# Exploring a minibinder interface, side chain by side chain

The target is a rhodanese domain-containing protein from Hypocreales.

Target sequence: MASDAPQTTPQWWEAFPEAKASCPRIEAAEVAGLIEKNAAAGKGATRDFLLVDVRRTDWEGGTVATSINFPAHTFYQTRPVIYRLCKQAGIRRIIFYCGSCGSRGPRCAGWMQDYLDEVGETDIKAEILIGGIKGWQKTYGGKLMDYYDEEVWTK

Starting minibinder: QNMTTFQVLLPLAKGWHKQFKADYKRDLAALTSGVDRKALKKYFREINKVFKNLIGRLKKLAARYQ

Folding the sequences together gives this model.
Amino acid sequence: MASDAPQTTPQWWEAFPEAKASCPRIEAAEVAGLIEKNAAAGKGATRDFLLVDVRRTDWEGGTVATSINFPAHTFYQTRPVIYRLCKQAGIRRIIFYCGSCGSRGPRCAGWMQDYLDEVGETDIKAEILIGGIKGWQKTYGGKLMDYYDEEVWTK
Amino acid sequence: QNMTTFQVLLPLAKGWHKQFKADYKRDLAALTSGVDRKALKKYFREINKVFKNLIGRLKKLAARYQ
């Protein structure tokens, strides 16, 4: 149930508790390796990681390949659903990122890890993709991206 | 039979979306405050859109990585 937290003056995250957990920060190369290893395993291969792009409406330019989107401003309330989905699907690593991962990505990862700790989950971890989508594009260009739009990056 | 992660996630997301909608209807029916009802409706609209986008994305991923 939503609180009386304001939506117009304080920052949107101030409606929710501060994240307590400190989450591992993962280099783009490690994430690229996860994607490539899964792809090399062939058709029907399962994976144990899930990439979560927490940008709100700014998927413009594309997202890291195989990412799903959970906008940061709605993420806190969706943690129980995300947990159940990940647990049921055998996901062990939930890797969050945003534009540059200065605030939204780390905050959502911390919120997710706090929930995992609260429910006693020890086999699933929340992690942060260092540099976000901007760092990814700088390193890989359009490689390992979905919906890549070069015009966004060459303005 | 090995289903991809996205082939597993898709029906699960659809099921939780259905449950979310049912929970919303129940919770709204229990509220009498106009302010509380308005807040719940706004919350539902936002989260329902997230579910719809997630399910749409999972359909594409499941098809691509089948």

All structures and binding effects here, however plausible, are computed predictions rather than measurements.

## Leucines and a lysine along the helices

Round 1 makes Leu9Val in the binder's first helix, where Leu9 rests against the target's Leu85 and Ala89. With valine in place, the binder is predicted to bind far worse. Val9 keeps Leu85 but loses Ala89, so it is probably too short to span this nonpolar patch. The starting design stays the running best, the base for each round until a variant outranks it.

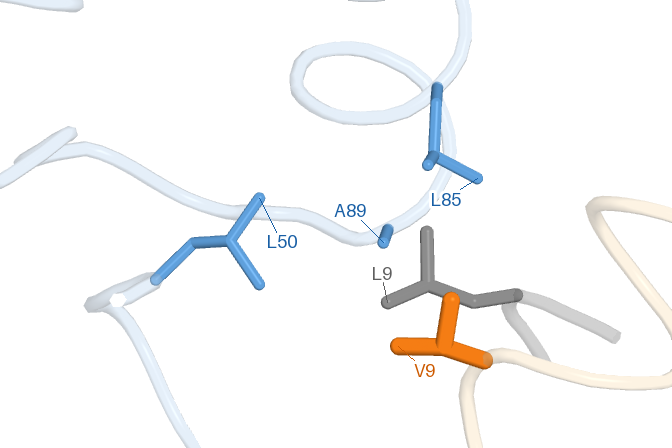
Leu9Val near the target's Leu50, Leu85 and Ala89, with the old side chain in gray, the new one in orange and target residues in blue. Here and below, any dashes link polar atoms that lie close in one sampled model; the text counts only contacts that most of the models share.

Round 2 tries Leu54Tyr on the second helix, where the leucine nestles against the target's Ile68 and Phe70. The binder is expected to hold the target far less firmly. No reliable bound arrangement emerges, so we can only infer that a bulky ring with a polar tip fits this site poorly.

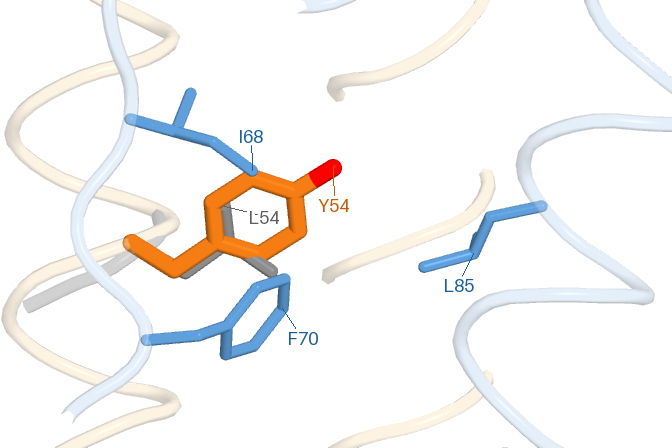
Leu54Tyr beside the target's Ile68, Phe70 and Leu85.

In round 3, Leu12Tyr replaces a first-helix leucine that lies against the target's Gln88. The binder ends up with worse predicted binding. Tyr12 keeps Gln88 and also reaches the target's Leu85, a reminder that an added contact need not mean a better fit.

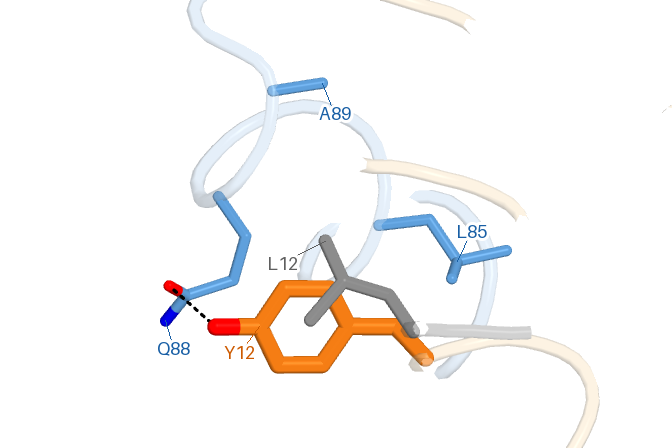
Leu12Tyr with the target's Leu85, Gln88 and Ala89.

Round 4 tests Lys60Leu, at a second-helix position that only grazes the target's Tyr147. The short version: no real change is predicted. Leucine makes the same glancing contact, suggesting that neither side chain contributes much, and the running best keeps its lysine.

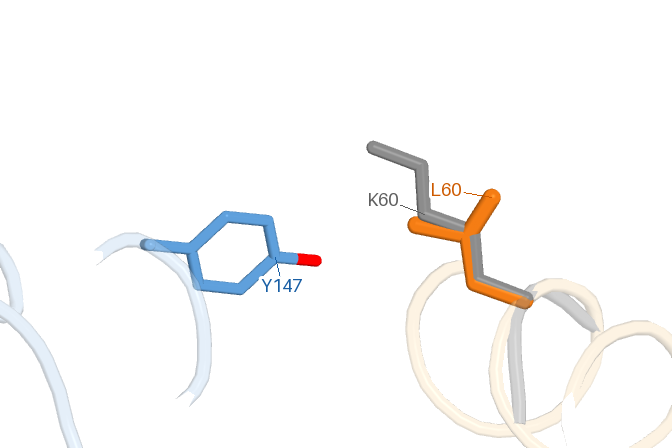
Lys60Leu next to the target's Tyr147.

Round 5 makes Leu12Gln, again replacing the leucine beside the target's Gln88. The substitution is computed to be strongly affinity-reducing. Gln12 touches the target's Leu85 and Gln88, just as tyrosine does, so the larger penalty may come from putting a more polar side chain against Leu85.

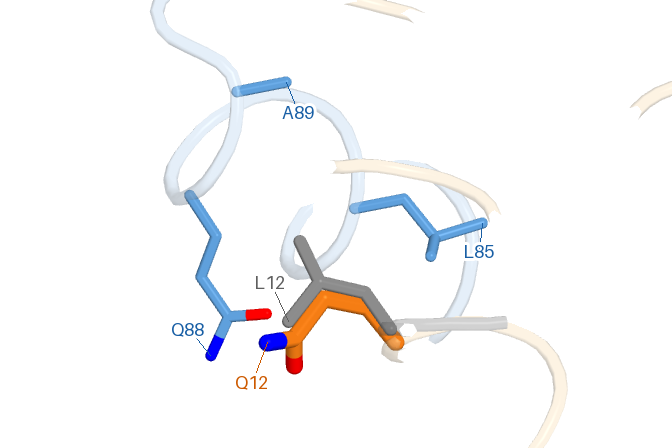
Leu12Gln among the target's Leu85, Gln88 and Ala89.

## The binder's ends and its nonpolar face

Round 6 combines Asn2Val + Leu61Arg + Gln66Met. The binder's Leu61 leans on the target's Thr66, while its Asn2 brushes target Gly44 and its Gln66 skims target Lys43 and Gly44. The combination is predicted to be unfavorable.

Val2 now meets the target's Thr66, and Met66 has no lasting partner. Arg61 lies against the target's Trp59, forms a salt bridge with Asp146, and hydrogen-bonds to Tyr147 and the Ser67 backbone. But the binder shifts, giving up contacts from its Thr4, Thr5 and Phe6 to the target's Gly44 and Arg47 while gaining others elsewhere. The losses may outweigh the gains, though no single substitution can be blamed.

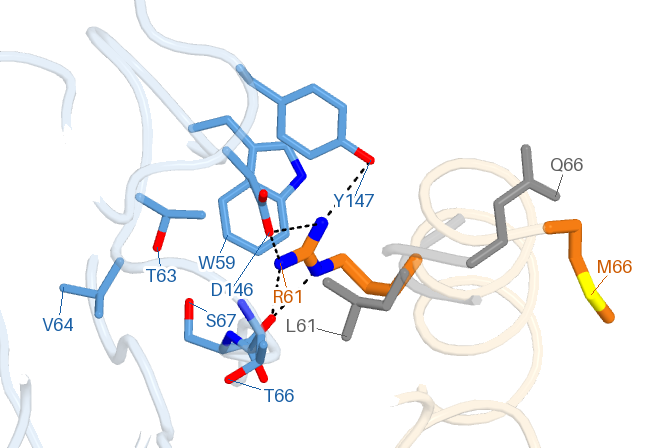
Leu61Arg + Gln66Met, with the old binder laid onto the new pose, near the target's Trp59, Thr66, Ser67, Asp146 and Tyr147.

Round 7 tries Leu12Val, opposite the target's Gln88. With this change, the predicted binding is worse. Val12 touches the target's Leu85 and Gln88, but the binder's Trp16 loses Leu85. Together with tyrosine and glutamine, this suggests that leucine's shape matters here as well as its nonpolar character.

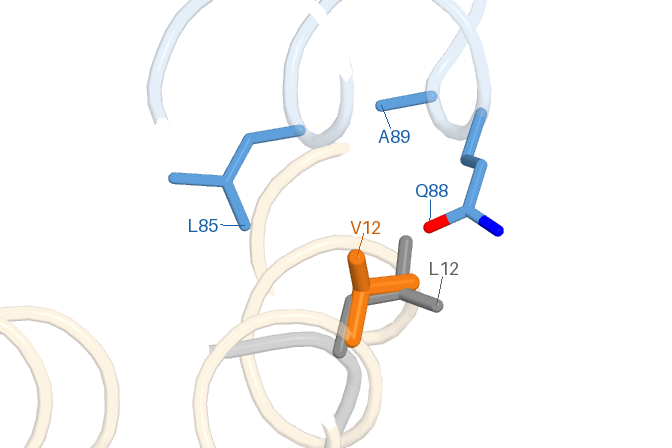
Leu12Val facing the target's Leu85, Gln88 and Ala89.

In round 8, Ile47Asn replaces a second-helix residue that sits against the target's Thr74 and Thr78. The modelled binder holds the target less firmly. Asn47 finds no stable contact, probably because its amide is a poor match for the threonines' methyl groups. Elsewhere, binder Tyr65 gains a hydrogen bond to target Asp146, and binder Thr4 leaves target Gly44.

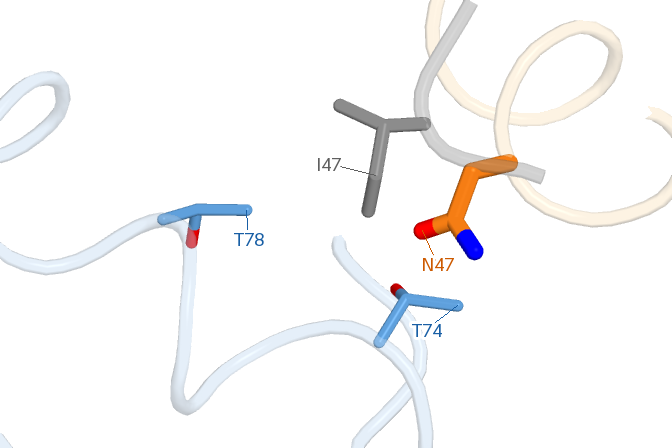
Ile47Asn beside the target's Thr74 and Thr78.

Round 9 makes Leu9Asp, at the contact with the target's Leu85 and Ala89. The binder ends up binding far worse in the prediction, and it cannot be placed on the target with confidence. A likely reason is the cost of stripping water from a charged group to bury it against nonpolar side chains.

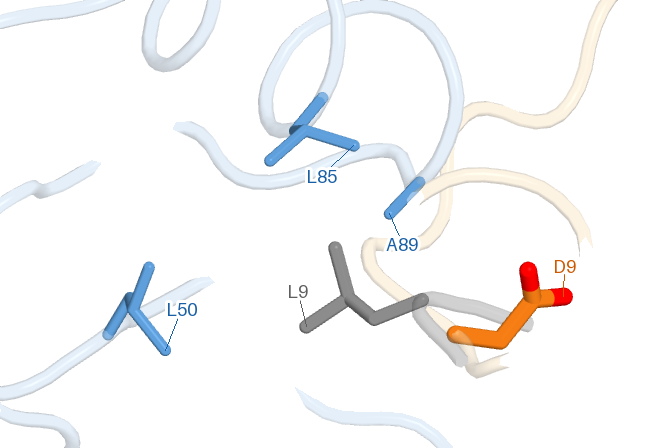
Leu9Asp, laid onto the earlier design's pose, with the target's Leu50, Leu85 and Ala89.

Round 10 brings Thr5Lys + Leu9Arg + Tyr65Arg. The binder's Thr5 touches the target's Arg47 and Ile91 and hydrogen-bonds to the Arg47 backbone, its Leu9 covers target Leu85 and Ala89, and its Tyr65 meets target Thr66. In short, far worse binding is expected. There is no dependable pose to inspect. A charge at position 9 is a reasonable suspect, but its effect cannot be separated from the other changes.

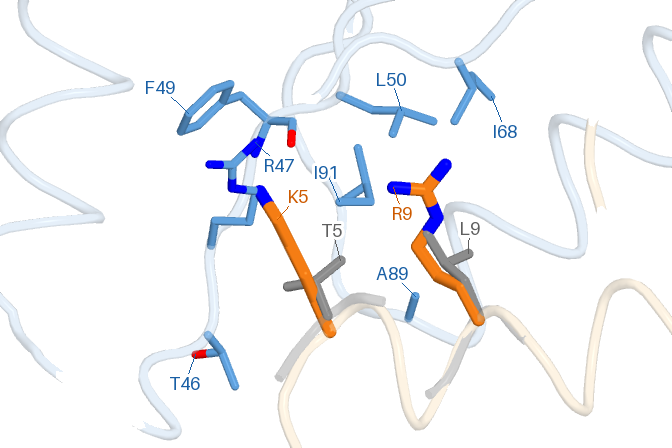
Thr5Lys + Leu9Arg, laid onto the earlier design's pose, near the target's Arg47, Leu50, Ala89 and Ile91.

## The second helix and the target's loops

Round 11, still working from the starting design, makes Tyr65Glu, replacing the ring that rests on the target's Thr66. The substitution is predicted to be affinity-enhancing, and this variant becomes the running best. Glu65 has no persistent contact with the target, so the contacts do not explain the gain.

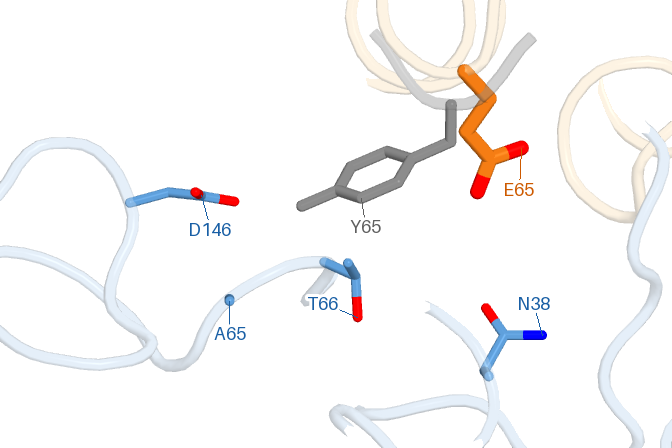
Tyr65Glu with the target's Asn38, Ala65, Thr66 and Asp146.

Round 12 tests Arg57Tyr. The arginine lies among the target's Trp59, Ile68, Asp146 and Tyr147, with a salt bridge to Asp146 and hydrogen bonds to Tyr147 and the Ser67 backbone. The computed effect is strongly unfavorable. Tyr57 touches only the target's Trp59 and Asn69, and binder Ile47 loses target Thr74. Tyrosine presumably cannot replace arginine's combination of positive charge and hydrogen-bond donors, so Arg57 stays.

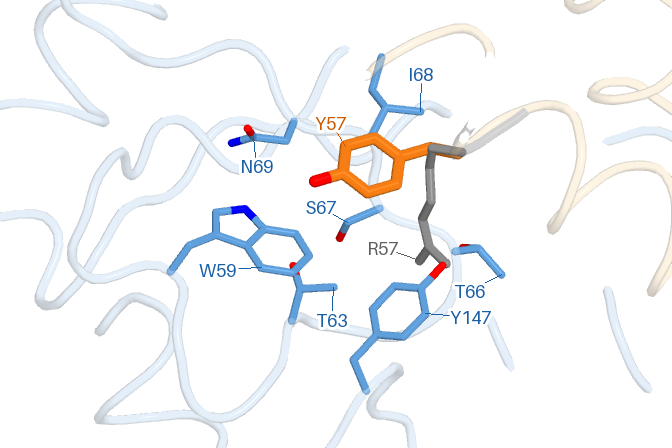
Arg57Tyr among the target's Trp59, Ser67, Ile68, Asn69 and Tyr147.

Round 13 combines Phe6Asn + Val50Phe + Glu65Asp. The binder's Phe6 contacts target Arg47 and Thr66, its Val50 contacts target Phe70, and its Glu65 has no regular partner. With all three in place, the binder is predicted to bind about the same, and none is kept.

Asn6 hydrogen-bonds to the target's Arg47, Phe50 spreads across target Phe70, Thr78, Val81 and Ile82, and Asp65 grazes target Lys43. Binder Ile47 again loses target Thr74. Wider coverage at position 50 may offset the missing ring at position 6, or each change may simply matter little.

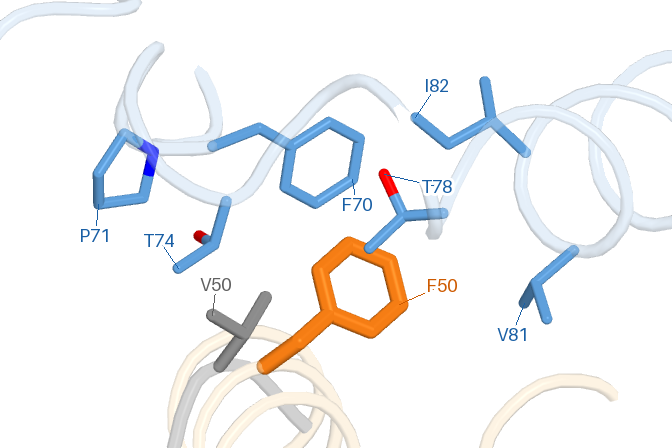
Val50Phe with the target's Phe70, Pro71, Thr74, Thr78, Val81 and Ile82.

## The target's helix and the interface rim

Round 14 makes Leu9Val in the design carrying Glu65, where Leu9 still spans the target's Leu85 and Ala89. The binder is expected to hold the target less firmly, so Leu9 stays. Valine again misses Ala89, and new contacts elsewhere, to the target's Ile91, Leu50 and Thr74, apparently do not make up for its shorter reach.

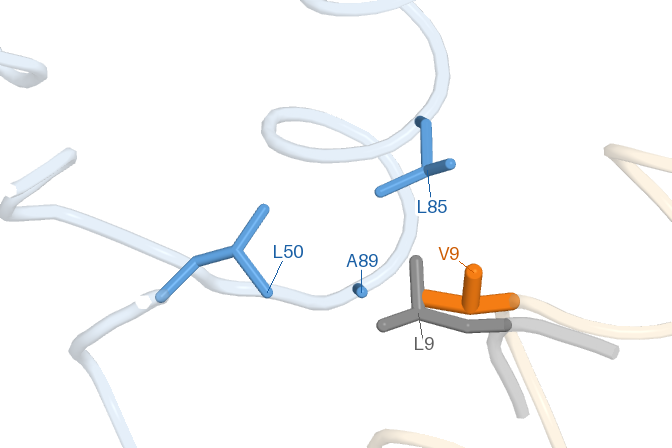
Leu9Val beside the target's Leu50, Leu85 and Ala89.

Round 15 introduces Val8Ile + Glu46Asp + Lys60Glu. The binder's Val8 sits on target Ala89, while its Glu46 and Lys60 only skim target Thr74 and Tyr147, respectively. The binder ends up with better predicted binding, and all three substitutions join Glu65 in the running best.

Ile8 stays on Ala89, Asp46 settles against Thr74, and Glu60 lies against Tyr147 and hydrogen-bonds to it. That bond is an appealing explanation, since a carboxylate can accept a hydrogen bond from tyrosine and the leucine of round 4 cannot. Still, none of these changes is tested alone, and neighboring contacts also rearrange.

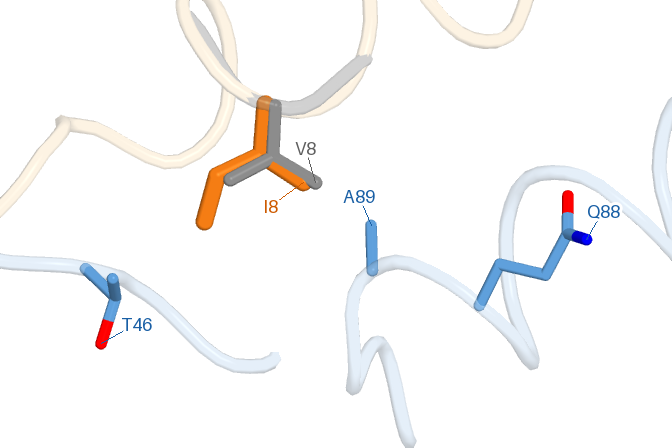
Val8Ile near the target's Thr46, Gln88 and Ala89.

Round 16 makes Trp16Glu on the first helix. In the running best, the tryptophan leans on the target's Arg84 and hydrogen-bonds to its Gln88. The short version: better binding is predicted, and Glu16 is carried forward. It touches the target's Val81 and forms a salt bridge with Arg84, suggesting that an opposite charge suits this arginine better than a large ring does.

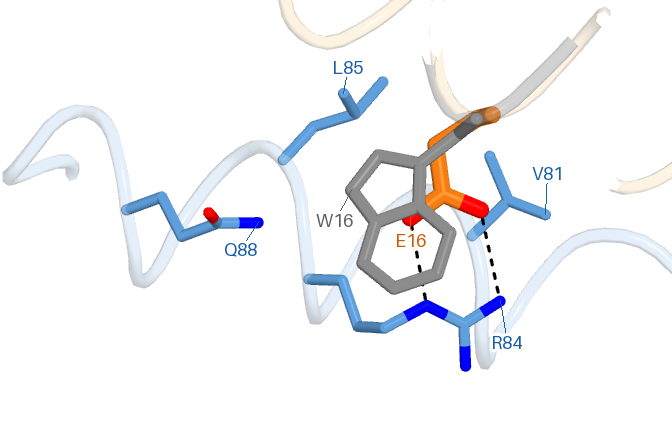
Trp16Glu with the target's Val81, Arg84, Leu85 and Gln88.

In round 17, Glu65Asp shortens a side chain that now brushes the target's Lys43 and Gly44. The change is computed to be about affinity-neutral, and Glu65 remains. Asp65 only grazes Lys43, so length seems to matter little at such a loose contact.

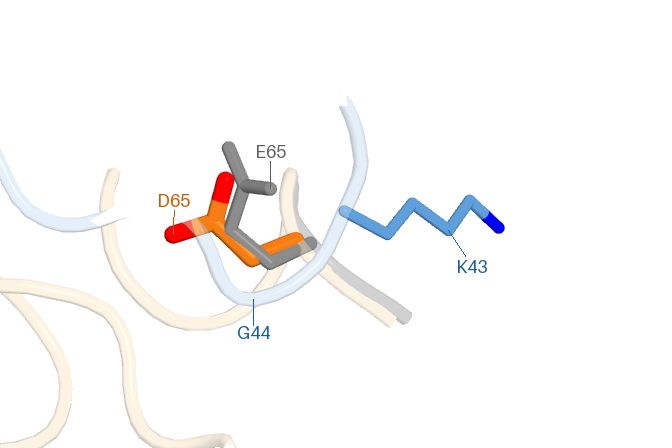
Glu65Asp near the target's Lys43 and Gly44.

Round 18 tries Glu65Gln, removing the charge beside the same target residues. It has essentially no predicted effect and is not kept. Gln65 still skims the target's Lys43 and Gly44. The gain in round 11 may therefore owe more to replacing tyrosine with a smaller polar residue than to adding a negative charge.

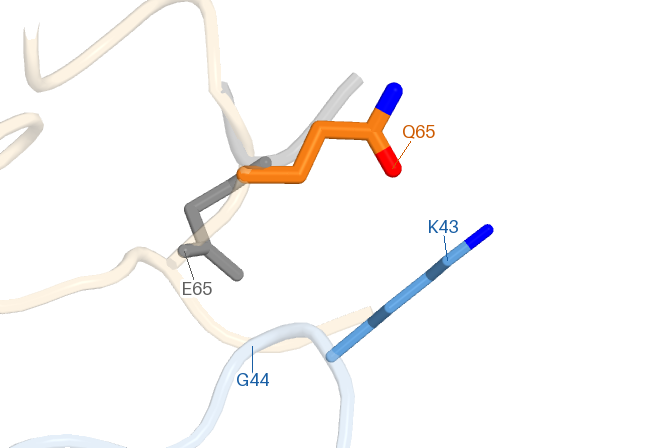
Glu65Gln beside the target's Lys43 and Gly44.

Round 19 combines Leu9Ser + Glu16Val + Glu65His. The binder's Leu9 covers target Leu85 and Ala89, its Glu16 touches target Val81 and pairs with Arg84, and its Glu65 brushes target Lys43 and Gly44. With these in place, the binder is predicted to bind far worse, and the running best is unchanged.

Ser9 hardly reaches the target's Leu85 and Gln88, Val16 keeps its neighbors but has no salt bridge, and His65 grazes target Lys43. The binder's Thr4 and Thr5 lose target Gly44 and Arg47, although its Phe6 and Ile8 gain contacts. Losing both the leucine and the salt bridge probably hurts, but their shares are unknown.

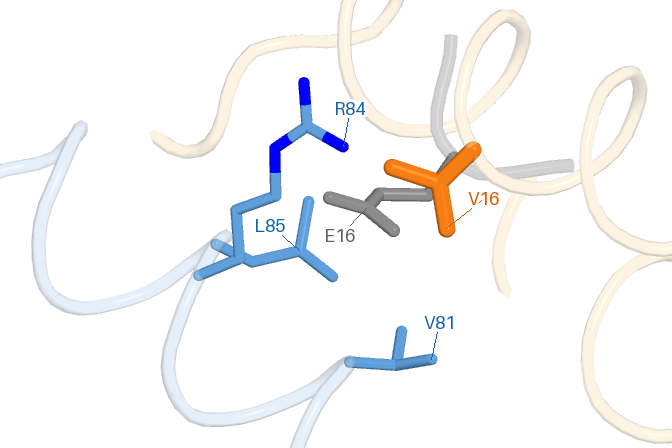
Glu16Val with the target's Val81, Arg84 and Leu85.

## The interface as a whole

The best design overall comes from round 16. It carries Val8Ile + Trp16Glu + Glu46Asp + Lys60Glu + Tyr65Glu and is predicted to bind far better than the starting design.

Its sequence: QNMTTFQILLPLAKGEHKQFKADYKRDLAALTSGVDRKALKKYFRDINKVFKNLIGRLKELAAREQ

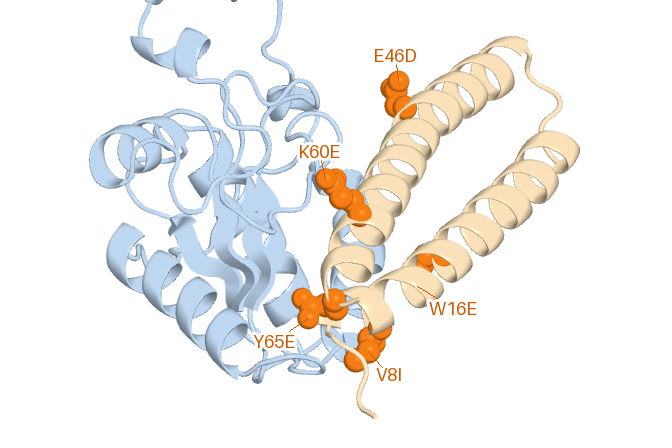
The whole final complex, with the target in pale blue, the binder in pale orange and side chains that differ from the start as orange spheres.

The predictions favor a binder with a closely fitted nonpolar face: Leu9 on the target's Leu85 and Ala89, Leu12 by its Gln88, Ile47 on its Thr74 and Thr78, and Leu54 on its Ile68 and Phe70. Every replacement tried at these binder positions lowers predicted binding.

Around that face, they favor polar side chains with specific partners. The binder's Arg57 engages target Asp146, Tyr147 and the Ser67 backbone, and its Glu16 pairs with target Arg84. Binder Glu60 may help through target Tyr147, though its support comes only alongside Ile8 and Asp46. At binder position 65, glutamate is preferred to tyrosine, and aspartate or glutamine serves about as well as glutamate.

The predictions argue against shortening or charging the binder's Leu9, putting polar amides at its positions 12 or 47, and placing tyrosine at 12, 54 or 57. They favor matching each side chain's shape and chemistry to its site over simply touching more of the target.